The starting design is a 115-residue nanobody that sits against an octopus F5/8 type C domain-containing protein, using all three CDR loops and part of its framework. Every structure and binding effect here is computed, not measured.

Target: MLDLALSENGTKIGLATSSDEEYPPENIIDGKTETFWTMTGLFPQEFVLSFPSLMEINEIAILCCNVADLRIESSMKSSLDNDDWNFLAESTLPMLESELTEEKFLVNAKVQYLRFLILSGHDSFASVHKVTINGTSVR

Starting nanobody: EVQLVESGGGLVQAGESLRLSCAASGSSGIILMMGWYRQPPGKQREGVAAITNGGTELYAESVKGRFAISKANAKNTVYLQMNSLRPEDTAVYYCKVLQQTRLYWGQGTQVTVSS

In silico complex, binder last:
Amino acid sequence: MLDLALSENGTKIGLATSSDEEYPPENIIDGKTETFWTMTGLFPQEFVLSFPSLMEINEIAILCCNVADLRIESSMKSSLDNDDWNFLAESTLPMLESELTEEKFLVNAKVQYLRFLILSGHDSFASVHKVTINGTSVR
Amino acid sequence: EVQLVESGGGLVQAGESLRLSCAASGSSGIILMMGWYRQPPGKQREGVAAITNGGTELYAESVKGRFAISKANAKNTVYLQMNSLRPEDTAVYYCKVLQQTRLYWGQGTQVTVSS
């Protein structure tokens, strides 16, 4: 089963509310835990994954630091032009003392886009290191 | 396993400067980020400044322009230059290191700024 989040499998960052040249949002989808997208102080922040085709997904995992309130939404639309997002999952993630936080969401949805809304953080310095998505191409 | 040795704390008067240092030793793994957090009396620990392996500096809004983070060429020592100190900067300052997915914390060093 391929990780649908990986850029090598055609997934792209469709949108991100901030970007640092050395820590850009594309680091979320390179499959590496040592690269990350970093954000500072001003919430909410968001990023959007754009799949190469419609996918049926059953699990989302996110590896991050200092993210607190997280909301995930989906869209089956063929473009990002419309503000037509469906609720998929939400959680308030814990702040761990000795390791990055990993949270998994069991889902059942057909998606062209996934939107990750980072509504708050535990402190000024939040980051997303990796997203992993289990599922299959529709057809 | 990363081990952290902090130094440089102390008692100073408002407007003066202090320089904190934190030396990391131990594991052969790549250190991805080093930084400083502080816990003011009776408050929650908060981020102050961080520097990534690639050299990007991050600052809390309350310290921008007054504090400067840097690291040594050896890549295992981080410094926090604290200028124009205010009584509200009084806190225990902790060094924090991210190595792969693990977070390591120092024991903390007290900074007290009197008016």

Numbering is sequential along each chain, not by an antibody scheme, and residues are the binder's unless marked as the target's. CDR2 lies against target Tyr23, Phe36 and Phe125, while CDR3 pairs its backbone with target Ser98 and Leu100. Framework Arg45 forms a salt bridge with target Glu97. Each mutant is compared with the parent sequence, the best design so far, and only improvements carry forward.

The first mutant has tyrosine in place of Leu32. Predicted verdict: loss. This CDR1 leucine rests against target Glu34, and with tyrosine no reliable binding pose emerges, perhaps because the ring fits poorly.

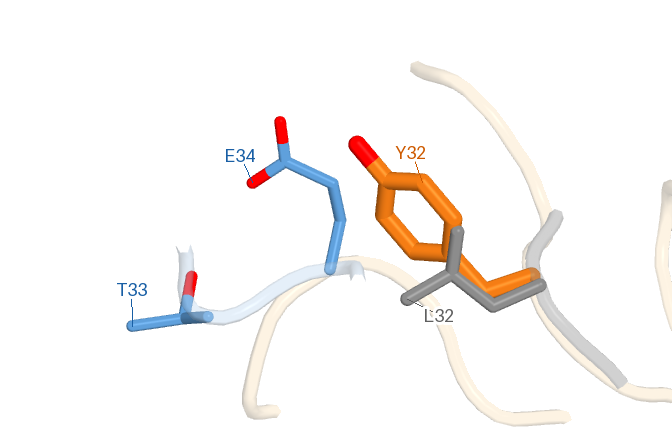
Tyrosine in place of Leu32 near target Thr33 and Glu34, with the old side chain gray, the new one orange and target residues blue. Only one of the repeated predictions is pictured each time, with dashes for its possible hydrogen bonds; the description keeps to bonds found in a majority of the models.

Introduced into the parent sequence, proline in place of Thr101 produces a predicted loss in binding. Thr101 shares a backbone hydrogen bond with target Leu100. Proline lacks an amide hydrogen and constrains the chain, which may explain why the pose becomes uncertain.

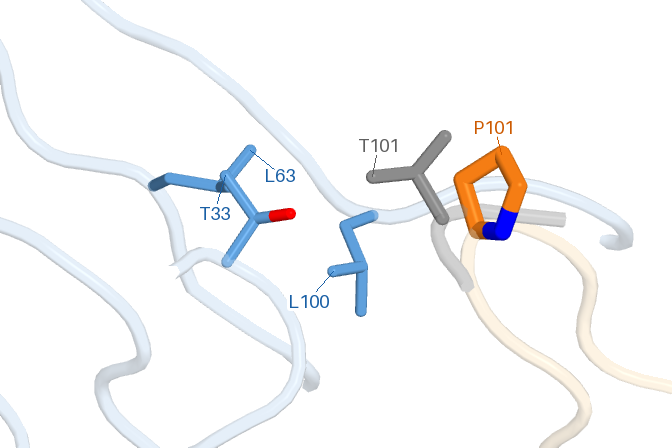
Proline in place of Thr101, near target Thr33, Leu63 and Leu100.

Asparagine in place of Leu32, leucine in place of Thr52 and phenylalanine in place of Leu103 together make an affinity-enhancing change in the modelled complex. The pose shifts, and Asn32 leaves target Glu34 to hydrogen-bond with target Tyr23. Leu52 gives up threonine's hydrogen bond but nestles among target Tyr23, Thr38 and Phe125. Phe103 keeps the backbone bond to target Ser98 and reaches target Cys65 and Phe125. More buried nonpolar surface may help, though no substitution can claim the credit alone. All three carry forward.

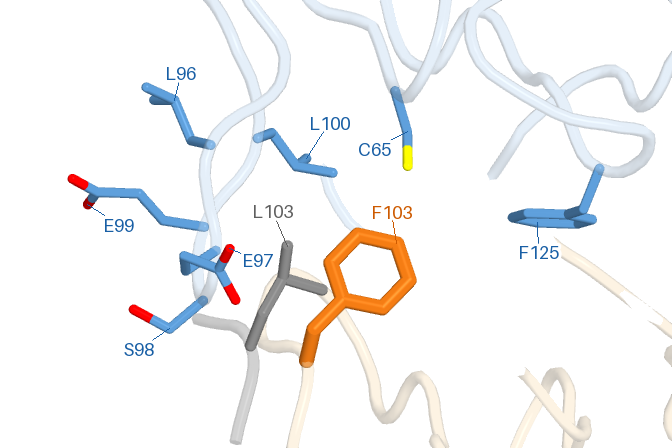
Phenylalanine in place of Leu103, among target Cys65, Leu96 through Leu100, and Phe125.

The computed affinity with phenylalanine in place of Arg102 trails that of the parent sequence. Both side chains only graze target Ser98, so local contacts don't explain the loss, although packing around target Phe125 rearranges.

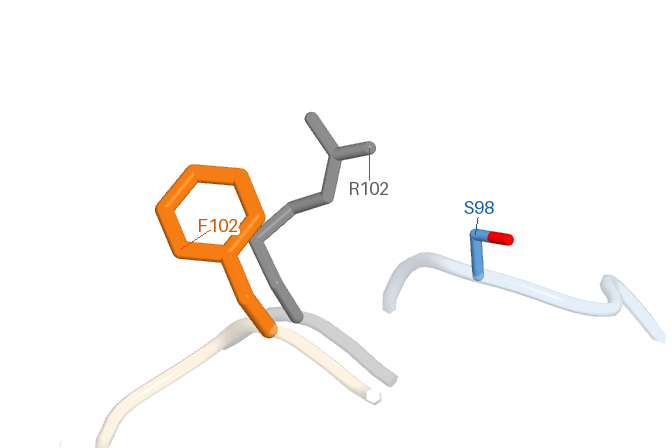
Phenylalanine in place of Arg102, near target Ser98.

Next is glycine in place of Gln100. Predicted verdict: gain. Glutamine leans on target Glu34, which glycine scarcely reaches. The benefit may come from a more flexible CDR3 backbone, since no new contact appears. Gly100 joins the parent sequence.

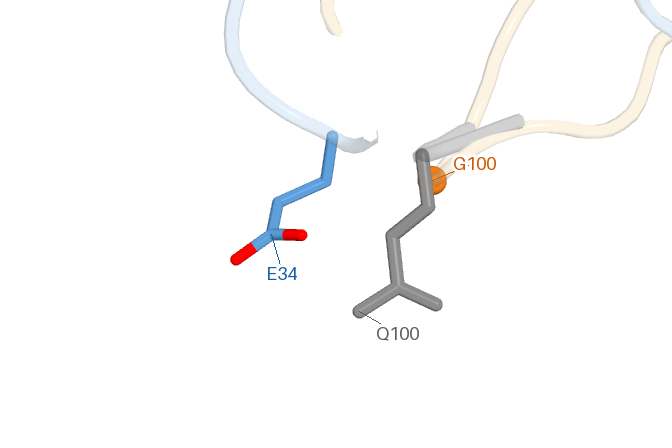
Glycine in place of Gln100, near target Glu34.

Putting methionine in place of Leu52 produces a loss in predicted binding. Methionine keeps target Tyr23, Thr38 and Phe125 as neighbours and trades target Asp20 for Phe36. With such similar contacts, its greater flexibility is one possible cost.

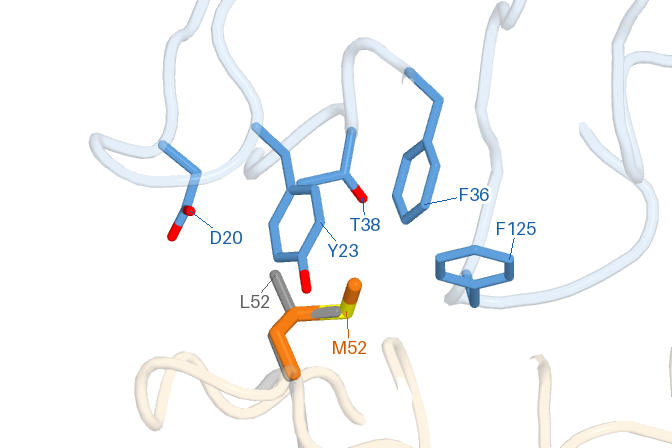
Methionine in place of Leu52, among target Asp20, Tyr23, Phe36, Thr38 and Phe125.

In the modelled complex, lysine in place of Gly54 is roughly affinity-neutral. Lysine lies along target Glu22 and Tyr23, and the backbone hydrogen bond moves from the former to the latter. Meanwhile Asn32 loses its hold on target Tyr23, possibly cancelling the benefit. The parent sequence keeps glycine.

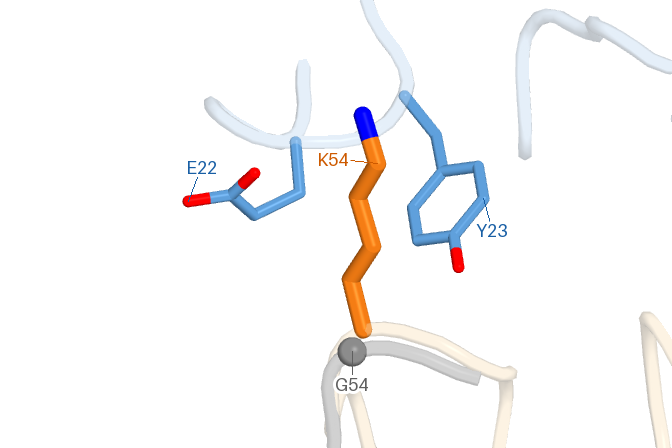
Lysine in place of Gly54 near target Glu22 and Tyr23, with the old binder laid onto the new pose.

The predicted affinity conferred by serine in place of Asn32, glycine in place of Asn53 and proline in place of Lys96 falls far below the parent sequence's. The asparagines hydrogen-bond to target Tyr23 and Glu22, respectively, while Lys96 only brushes target Asn66. The mutant finds no dependable pose, and either lost bonds or a distorted backbone could be responsible.

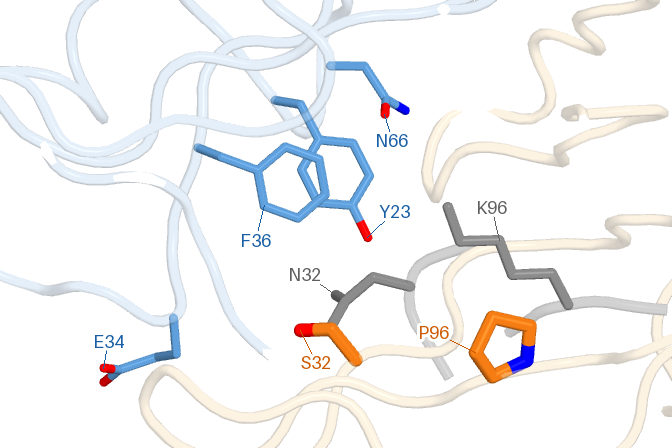
Serine in place of Asn32 and proline in place of Lys96, with target Tyr23, Glu34, Phe36 and Asn66.

Another mutant has isoleucine in place of Asn32 and leucine in place of Tyr59. Predicted verdict: a large loss. Its placement on the target is uncertain. Removing Asn32's side-chain bond to target Tyr23 may matter, and Tyr59, though hardly touching target Ser124, could support the nanobody's fold.

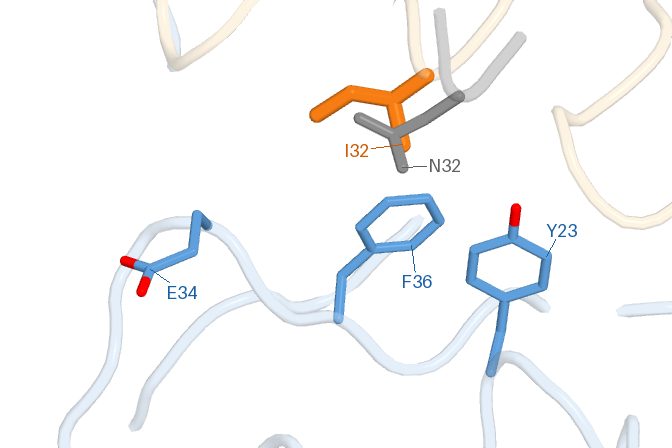
Isoleucine in place of Asn32, near target Tyr23, Glu34 and Phe36.

Introduced together, aspartate in place of Asn32, glutamate in place of Leu52 and leucine in place of Gly54 produce a large predicted loss. The original residues grip the region around target Glu22 and Tyr23, and no convincing pose survives. The new negative charges plausibly suit this acidic patch poorly.

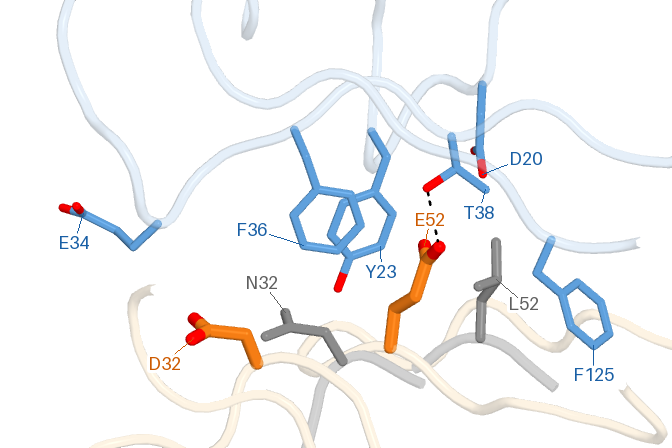
Glutamate in place of Leu52 and aspartate in place of Asn32, with target Asp20, Tyr23, Glu34, Phe36, Thr38 and Phe125.

Restoring leucine in place of Asn32 is an affinity-reducing change in the computed complex. Leucine returns to target Glu34, giving up asparagine's bonds to target Tyr23. Asn53 and Gly54 also switch their hydrogen bonds from target Glu22 to Tyr23, apparently without making up the difference.

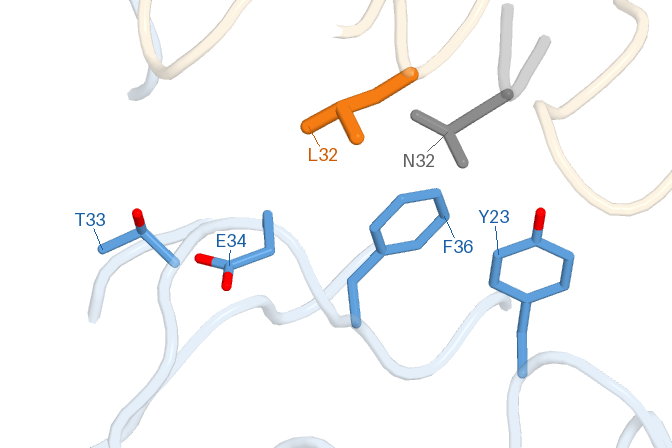
Leucine in place of Asn32, near target Tyr23, Thr33, Glu34 and Phe36.

The expected affinity with phenylalanine in place of Tyr59 about equals that of the parent sequence, which stays unchanged. Either ring just skims target Ser124, suggesting that the hydroxyl contributes little.

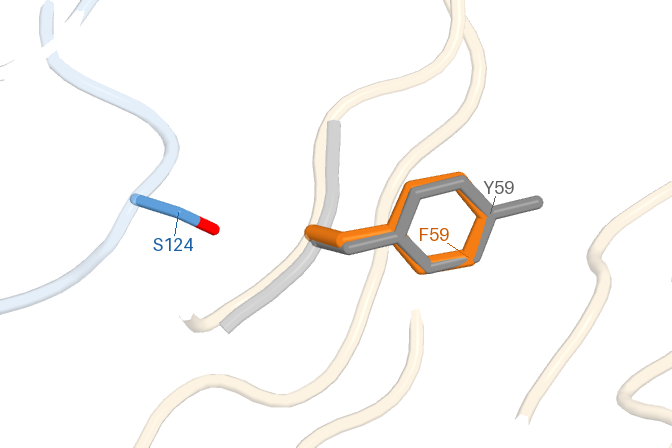
Phenylalanine in place of Tyr59, near target Ser124.

Now take leucine in place of Asn32 together with lysine in place of Gly54. Predicted verdict: gain. Leu32 again moves from target Tyr23 to Glu34, Lys54 stretches along target Glu22 and Tyr23, and Asn53 gains hydrogen bonds to that tyrosine. Separately, these substitutions give a loss and a tie. Lysine may favor an arrangement in which Asn32 no longer holds target Tyr23, making leucine the better partner. Both carry forward.

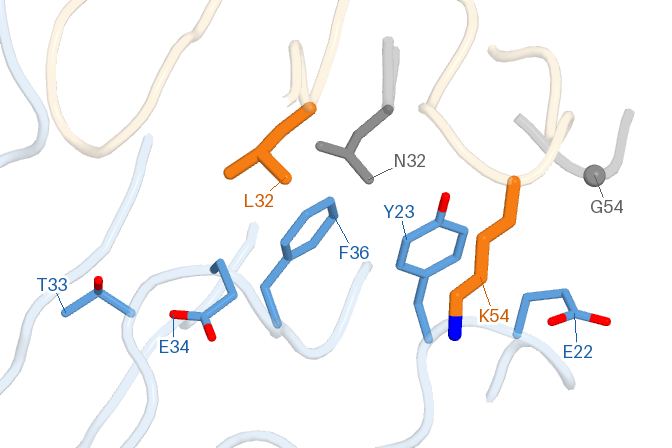
Leucine in place of Asn32 and lysine in place of Gly54, with target Glu22, Tyr23, Thr33, Glu34 and Phe36.

In the new parent sequence, arginine in place of Lys54, asparagine in place of Leu58 and tryptophan in place of Tyr59 produce a large predicted loss, with no trustworthy pose. Arginine preserves the charge near target Glu22, but Leu58's nonpolar contact with target Phe125 is handed to a polar residue, and its neighbour grows bulkier. Any of the three could contribute.

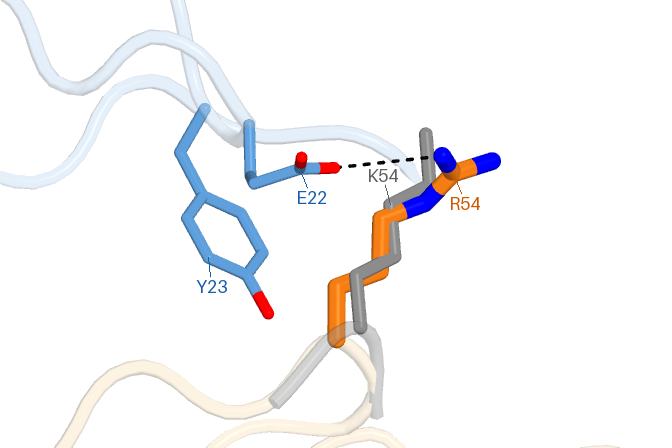
Arginine in place of Lys54, near target Glu22 and Tyr23.

The mutant with threonine in place of Leu52, glycine in place of Lys54 and aspartate in place of Gly55 has sharply reduced modelled affinity. Thr52 regains its hydrogen bond to target Tyr23 but loses target Thr38, and Gly54 forfeits lysine's packing. Asp55 finds no lasting partner and adds negative charge near an acidic loop. Elsewhere, Arg102 loses a salt bridge with target Glu99.

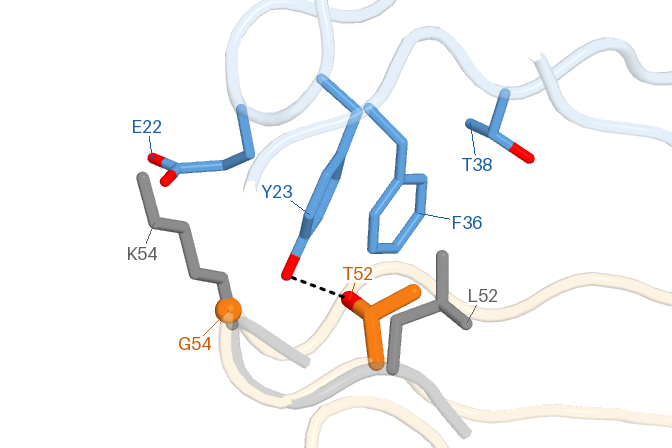
Threonine in place of Leu52 and glycine in place of Lys54, with target Glu22, Tyr23, Phe36 and Thr38.

The predicted affinity conferred by histidine in place of Tyr59 roughly matches that of the parent sequence, so tyrosine stays. Both rings make only glancing contact with target Phe125, consistent with a peripheral position.

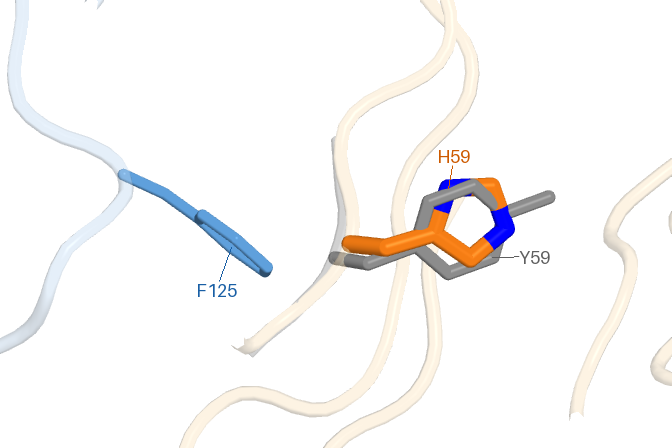
Histidine in place of Tyr59, near target Phe125.

Consider asparagine in place of Lys54, isoleucine in place of Thr56 and phenylalanine in place of Leu58. Predicted verdict: a large loss. Asn54 gains a hydrogen bond to target Glu22 but lacks lysine's charge, Ile56 cannot keep threonine's bond to target Asp20, and Phe58 still meets target Phe125. Asn53 also loses a bond to target Tyr23. A poorer polar match with this loop is a plausible cause.

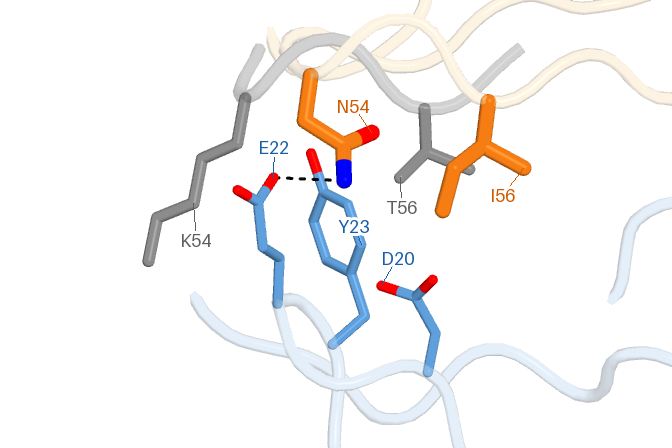
Asparagine in place of Lys54 and isoleucine in place of Thr56, with target Asp20, Glu22 and Tyr23.

Introduced into the parent sequence, lysine in place of Asn53 produces a predicted gain and is kept. The backbone bond to target Tyr23 remains, while the side-chain bond disappears, as does Phe103's contact with target Glu97. These contacts don't explain the gain, though longer-range attraction to target Asp20 and Glu22 might.

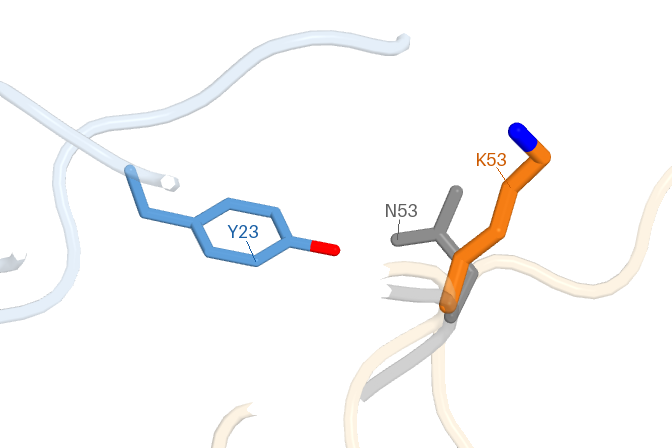
Lysine in place of Asn53, near target Tyr23.

This mutant is the best design overall, with a confidently modelled interface and far better predicted binding than the start. Its new residues are Leu52, Lys53, Lys54, Gly100 and Phe103.

Final nanobody: EVQLVESGGGLVQAGESLRLSCAASGSSGIILMMGWYRQPPGKQREGVAAILKKGTELYAESVKGRFAISKANAKNTVYLQMNSLRPEDTAVYYCKVLQGTRFYWGQGTQVTVSS

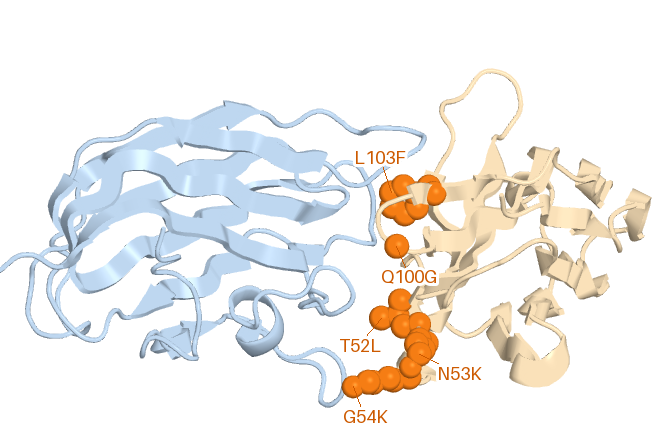
The final complex, with the target pale blue, the binder pale orange and side chains that differ from the start as orange spheres.

For this target, the predictions favor a binder that holds two patches. Around target Tyr23, they favor a CDR2 that combines nonpolar packing from Leu52 and Leu58 with lysines at 53 and 54 and a hydrogen bond from Thr56 to target Asp20. Position 32 depends on that loop: asparagine does better alongside Gly54, and leucine alongside Lys54. Along target Glu97 to Leu100, they favor backbone pairing through Thr101 and Phe103, glycine at 100, and framework support from Arg45 and Trp105. The evidence for the side chains at 56, 58 and 103 comes only from combined substitutions, while position 59 tolerates phenylalanine or histidine.

The predictions disfavor proline at 101, tyrosine at 32, methionine at 52 and phenylalanine at 102, as well as combinations that add acidic residues to CDR2 or strip away its contacts with the target's acidic loop.